Mutations in a nanobody directed at a protein adenylyltransferase

Target, a protein adenylyltransferase or one domain of it: MEDLKKIIVPVLRRYGVRRAAVFGSFARGEAREDSDLDIIVEFEEGRSLLDLAGLKVELEDVLGRRVDVVTYGSLHPLLRERVLKEEKRIL

Starting nanobody (VHH): EVQLVESGGGLVQPGGSLRLSCAASGSISSGYDSAWYRQAPGKGRELVAGITSGGSTEYADSVKGRFTISRDNAKNTLYLQMNSLRPEDTAVYYCAFAYIDYYYGKLTIYWGQGTLVTVSS

In silico complex, binder last:
Amino acid sequence: MEDLKKIIVPVLRRYGVRRAAVFGSFARGEAREDSDLDIIVEFEEGRSLLDLAGLKVELEDVLGRRVDVVTYGSLHPLLRERVLKEEKRIL
Amino acid sequence: EVQLVESGGGLVQPGGSLRLSCAASGSISSGYDSAWYRQAPGKGRELVAGITSGGSTEYADSVKGRFTISRDNAKNTLYLQMNSLRPEDTAVYYCAFAYIDYYYGKLTIYWGQGTLVTVSS
Repeated sequence: MEDLKKIIVPVLRRYGVRRAAVFGSFARGEAREDSDLDIIVEFEEGRSLLDLAGLKVELEDVLGRRVDVVTYGSLHPLLRERVLKEEKRIL
Repeated sequence: EVQLVESGGGLVQPGGSLRLSCAASGSISSGYDSAWYRQAPGKGRELVAGITSGGSTEYADSVKGRFTISRDNAKNTLYLQMNSLRPEDTAVYYCAFAYIDYYYGKLTIYWGQGTLVTVSS
């Protein structure tokens, strides 16, 4: 987790993310070498879908793994309970 | 599903111009943003230019004033006009369409297969 944060947090700050947490297998401590990273973020105001896409692209490039990115505002009800219960804040 | 096909790449001399096209086909929802990315060998993908669903544009600093992104919504086609090309612009160029998946709220990015641009003397 701490090594992951050292890689991720600088990228998040460059993209104007003011709040972020991991969820899914990384949050539960069940991640394998091939597990996707699930991350939920809150941007500063004035950010676009292109900013979210750029964040995903850069995180995948630096981590060498698939990253699924969700925003708090777009969190679907089917995911809401799980994400909010299990999330572990990283920014 | 959306399919994206890039065209217009090729070999060009420094100072030259190329126009890239990206035709989108298949089921595409409204409200997508689109962009051109490029990747040189051994490097990560770099945003070159983007255009939002509302028409706002952005450019990488390295291409500002030289490249122009545009979109024809009637044809679902994205364009990149590249002028004053430099050797540093050599890369595979990819188009990307991005939207939020309604059902799960996840970001989805559709990528083309890429078109090679080589700028050399």

The site combines a largely hydrophobic helical face of the target (Leu49, Leu50, Leu52, Ala53, Lys56, Val57), an exposed strand edge (Asp68 to Thr71) and the neighbouring Ser74, His76 and Leu79. The nanobody's CDR3 meets both helix and strand, its CDR1 residue Asp33 hydrogen-bonds to the backbone of target Leu49 and Leu50, and its framework residues Tyr37, Arg45 and Trp111 cover target Val57.

All structures and binding effects described here are computed, not measured. Numbering is sequential along each chain rather than by an antibody scheme. Mutations are always in the nanobody, and each design is compared with the template, the best design up to that point.

Design 1. Predicted affinity after Leu107→Gly is greatly reduced. In the template, this CDR3 leucine lies against target Leu49, Leu52, Ala53 and Lys56, while its backbone hydrogen-bonds to that of target Val69. With glycine, no reliable binding mode emerges, suggesting that this template depends on the leucine as a hydrophobic anchor.

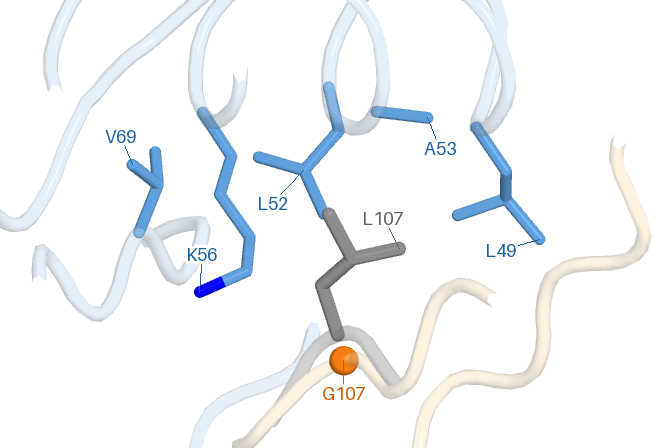
Leu107→Gly with the old side chain in gray, the new residue in orange, and target Leu49, Leu52, Ala53, Lys56 and Val69 in blue. Only one of the repeated predictions is pictured each time, with dashes for its possible hydrogen bonds; the text follows the consensus of the predictions, so the two can differ.

Design 2. Introduced into the template, Leu107→Asp produces a large predicted loss in binding. The complex is too uncertain to assign contacts. A carboxylate is costly to strip of water and is probably a poor substitute against the target's leucines, even with target Lys56 nearby.

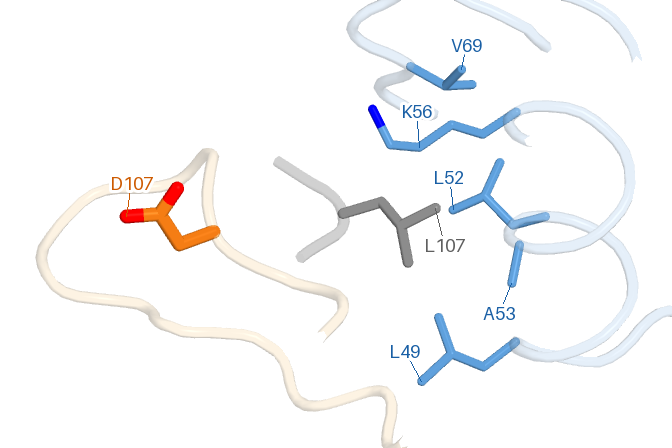
Leu107→Asp laid onto the earlier design's pose, with target Leu49, Leu52, Ala53, Lys56 and Val69.

Design 3. In the computed comparison, Gly50→Phe seems to hurt binding severely. This CDR2 glycine only grazes target Leu50, and the variant has no well-defined placement. There may be no room for a ring at this position.

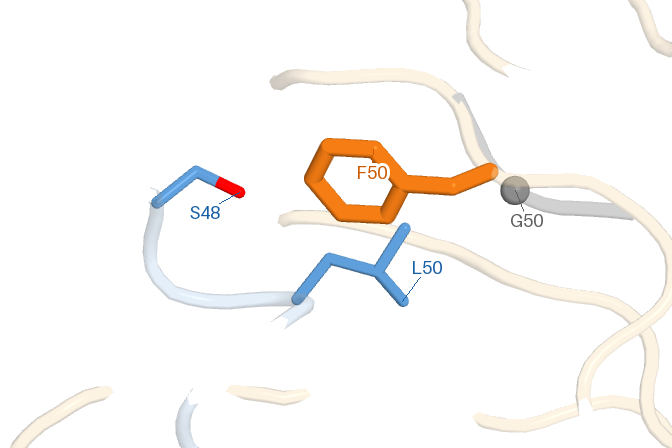
Gly50→Phe near target Ser48 and Leu50.

Design 4. Leu107→Tyr gives a worse predicted binder, although the drop is smaller than with glycine or aspartate. The docking is again uncertain. A rigid, bulky ring may replace some of leucine's hydrophobic surface while fitting poorly between the target's helix and strand.

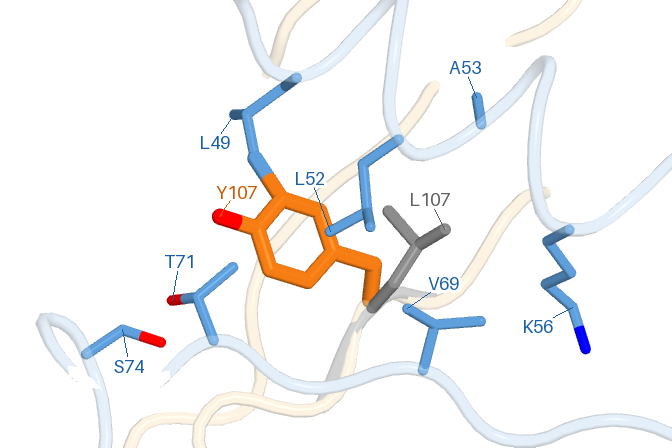
Leu107→Tyr with target Leu49, Leu52, Ala53, Lys56, Val69, Thr71 and Ser74.

Design 5. In the Leu107→Ala variant, modelled recognition of the target is much poorer, and no dependable pose is found. A methyl group presumably cannot supply the helix contacts that leucine provides in this template.

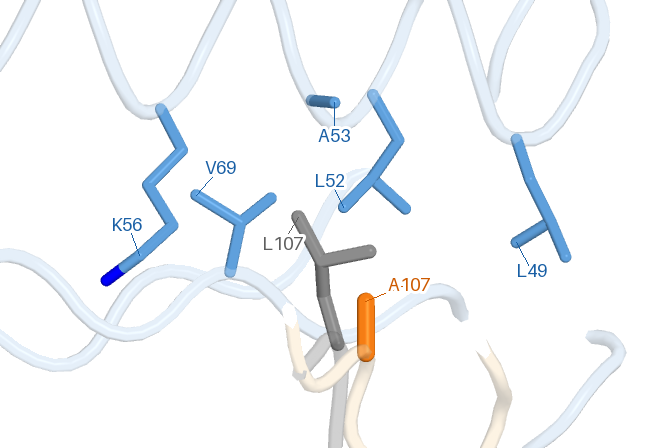
Leu107→Ala with target Leu49, Leu52, Ala53, Lys56 and Val69.

Design 6. Predicted affinity after Leu107→Val with Ile109→Gln is sharply reduced. Both original CDR3 side chains rest against target Ala53 and Lys56; one becomes shorter and the other polar. The variant cannot be placed reliably, and the two effects cannot be separated.

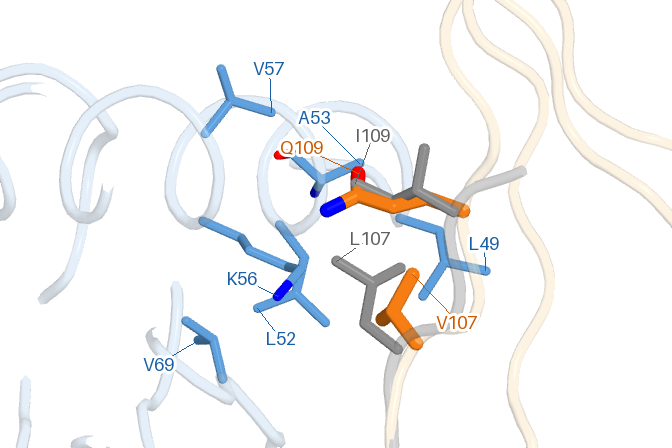
Leu107→Val and Ile109→Gln with target Leu49, Leu52, Ala53, Lys56, Val57 and Val69.

Design 7. Introduced together, Ile51→Pro and Lys106→Arg produce a large predicted loss in binding. Ile51 in CDR2 has only marginal contact with target Leu50, whereas Lys106 in CDR3 forms a salt bridge with target Asp68. The variant's pose is unresolved. Arginine retains the charge, while proline could distort the CDR2 backbone, but neither is tested alone.

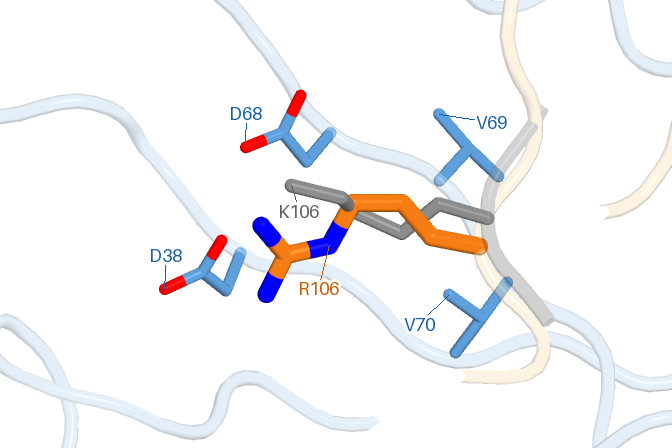
Lys106→Arg with target Asp38, Asp68, Val69 and Val70.

Design 8. By computation, Tyr103→Leu seems binding-neutral. Either side chain at this CDR3 position merely brushes target His76, so the tyrosine appears to contribute little. The template is unchanged.

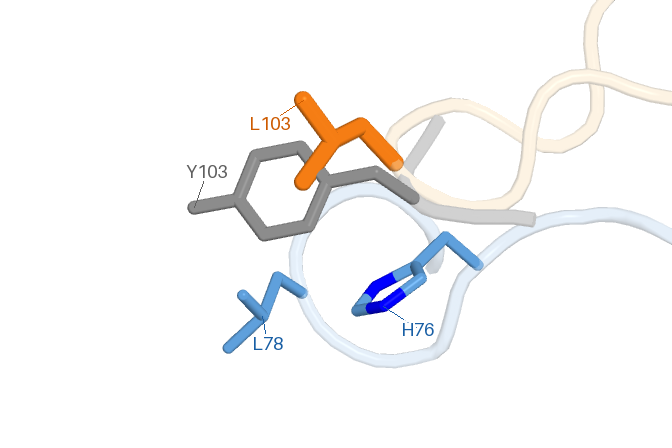
Tyr103→Leu near target His76 and Leu78.

Design 9. Tyr99→Arg gives a worse predicted binder. Both residues at this CDR3 position make only slight contact with target Leu49, and the differences lie elsewhere. Nanobody Asp33 loses its hydrogen bond to the backbone of target Leu50, and nanobody Tyr37 leaves target Val57 to hydrogen-bond with the backbone of target Gly54. Replacing the ring with a charged chain may shift how the nanobody sits.

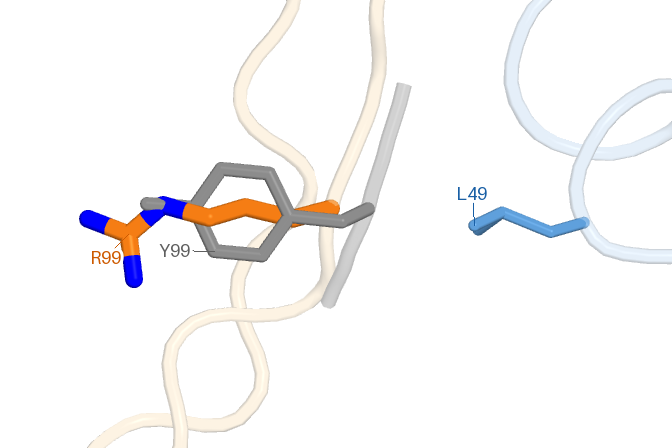
Tyr99→Arg near target Leu49.

Design 10. In the variant with Gly54→Asp and Tyr99→Phe, modelled recognition is essentially intact. Nanobody position 54, in CDR2, has no persistent target contact before or after, and phenylalanine skims target Leu49 as tyrosine does. Opposing effects cannot be excluded, and neither mutation is retained.

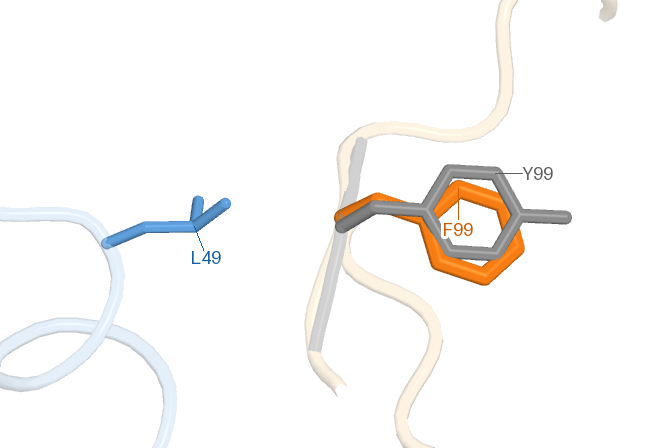
Tyr99→Phe near target Leu49.

Design 11. Predicted affinity after Tyr104→Ser is about unchanged. The CDR3 tyrosine lightly touches target His76 and Leu79, and serine is similarly peripheral, near target Val70 and Leu79. Nanobody Tyr102 gains contact with target His76, perhaps compensating. The starting sequence remains the template.

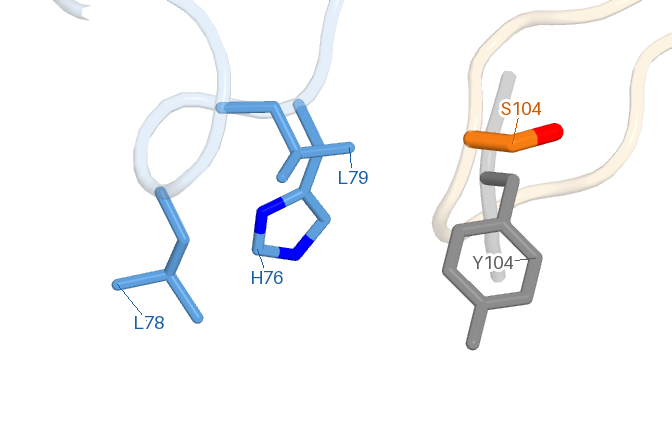
Tyr104→Ser with target His76, Leu78 and Leu79.

Design 12. Introduced into the template, Ala98→Ile produces a predicted gain in binding. Alanine at the base of CDR3 scarcely reaches target Leu49 and Ala53, whereas isoleucine sits firmly against Ala53. The larger hydrophobic group probably fills space left by that small target side chain. This design becomes the template.

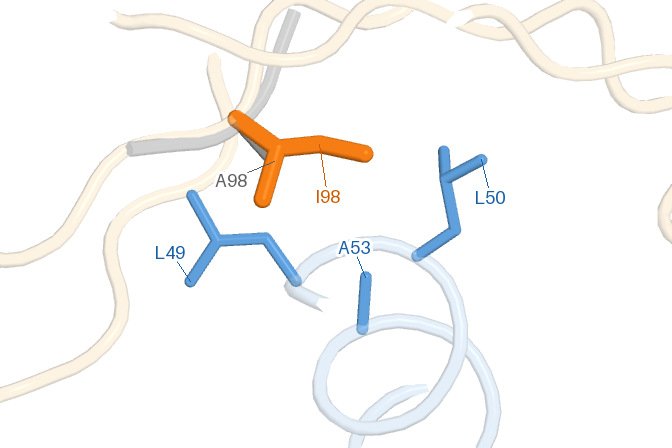
Ala98→Ile with target Leu49, Leu50 and Ala53.

Design 13. Computed on the Ile98 template, Leu107→Gly seems to help binding and is carried forward. Glycine keeps the backbone hydrogen bond to target Val69 but gives up leucine's contacts with target Leu52, Ala53 and Lys56. Nanobody Arg45 also loses its contacts with target Val57, Glu60 and Asp61, so the contacts do not explain the gain. Only Ile98 distinguishes this sequence from design 1. It plausibly takes over as the anchor, leaving glycine free to ease the loop against the target strand.

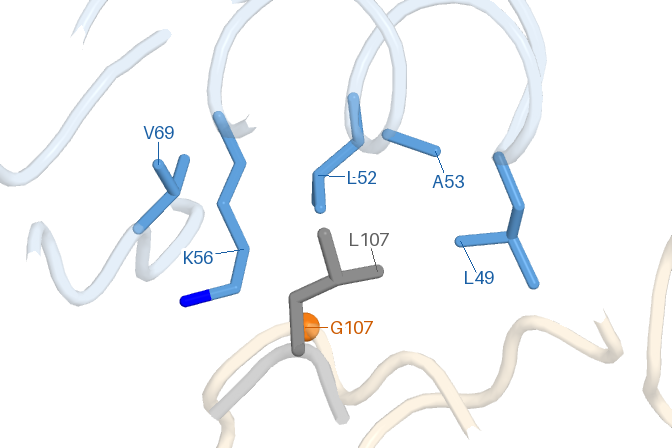
Leu107→Gly with target Leu49, Leu52, Ala53, Lys56 and Val69.

Design 14. Glu58→Arg with Tyr103→Phe gives a better predicted binder and the next template. Glu58 in CDR2 lies against target Leu50 but close to the like charge of target Asp51. Arginine keeps the Leu50 contact and forms a salt bridge with Asp51. Nanobody Phe103 only grazes target His76, and nanobody Arg45 regains its lost contacts. Charge reversal is the likelier cause, although neither mutation is isolated.

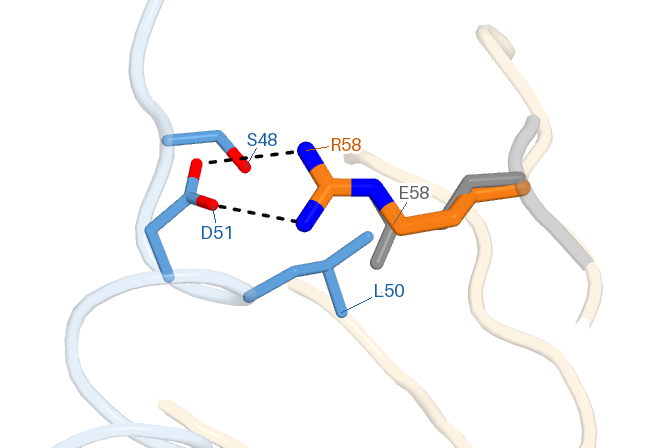
Glu58→Arg with target Ser48, Leu50 and Asp51.

Design 15. In the Tyr99→Phe variant, modelled recognition is better, and the mutation is kept. Contact with target Leu49 remains slight. Nanobody Asp33 gains a hydrogen bond to target Ser48, and nanobody Ile100 and Tyr102 settle against target Ser74, which loses its hydrogen bond to nanobody Gly105. Removing the hydroxyl may let CDR3 reseat. The difference from design 10 could reflect the altered template or the absence of Gly54→Asp.

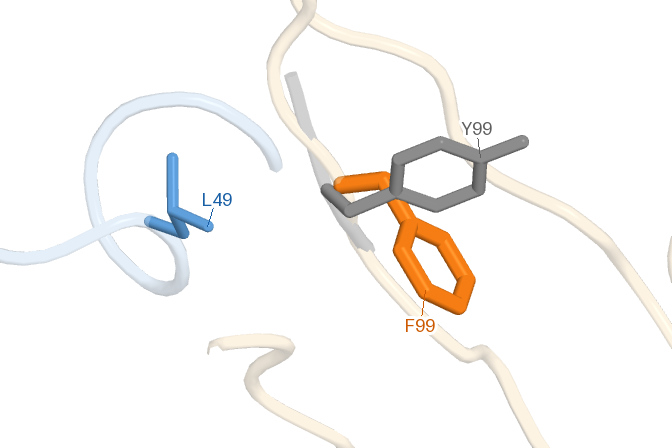
Tyr99→Phe beside target Leu49.

Design 16. Predicted affinity after Ile100→Asp is reduced, so the template stands. The CDR3 isoleucine contacts target Leu49, Thr71 and Ser74. Aspartate still meets Leu49 and hydrogen-bonds to Ser74, but no longer lies against Thr71. Nanobody Tyr102 leaves target Ser74, and nanobody Phe103 loses its backbone hydrogen bond to target His76 and its contact with target Leu79. The new polar bond apparently does not repay the loosened loop.

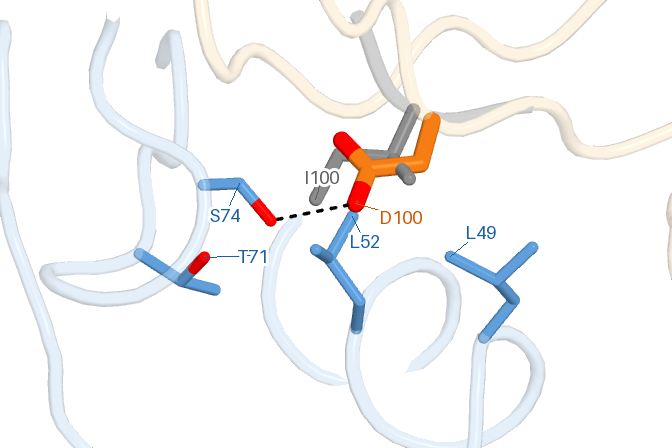
Ile100→Asp with target Leu49, Leu52, Thr71 and Ser74.

The best overall is design 15, which carries Glu58→Arg, Ala98→Ile, Tyr99→Phe, Tyr103→Phe and Leu107→Gly. Its interface is confidently modelled, and it is predicted to bind far better than the starting nanobody.

Final sequence: EVQLVESGGGLVQPGGSLRLSCAASGSISSGYDSAWYRQAPGKGRELVAGITSGGSTRYADSVKGRFTISRDNAKNTLYLQMNSLRPEDTAVYYCAFIFIDYFYGKGTIYWGQGTLVTVSS

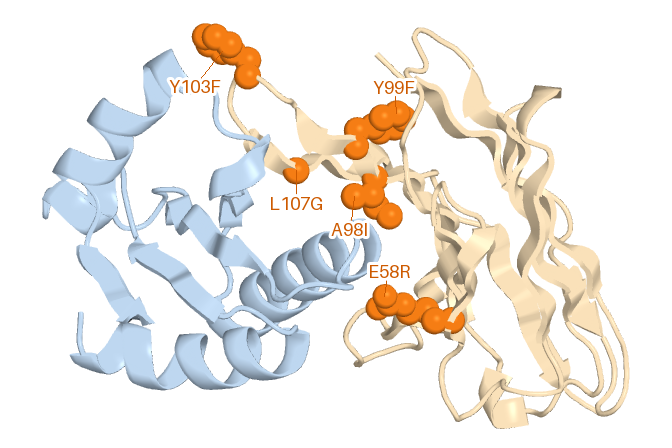
The final complex, with the target in pale blue, the nanobody in pale orange and side chains that differ from the start as orange spheres.

For this target, the predictions favor aliphatic side chains against the helical face: nanobody Ile98 at Leu49 and Ala53, Ile100 at Leu49 and Thr71, and Ile109 at Ala53 and Lys56. Position 107 does best as leucine while 98 is alanine, but glycine is preferred once Ile98 is present. The favored model pairs the backbones of nanobody Gly107, Gly105 and Phe103 with target Val69, Thr71 and His76, respectively, and keeps the framework over target Val57. Around this core, nanobody Arg58 and Lys106 complement target Asp51 and Asp68, while nanobody Asp33 hydrogen-bonds along target Ser48 to Leu50.

On the nanobody, phenylalanine is favored at 99, and positions 103 and 104 tolerate smaller residues in the starting sequence. The predictions argue against a bulky ring at 50, arginine at 99, aspartate at 100 or 107, and removing Leu107 without another hydrophobic anchor in place.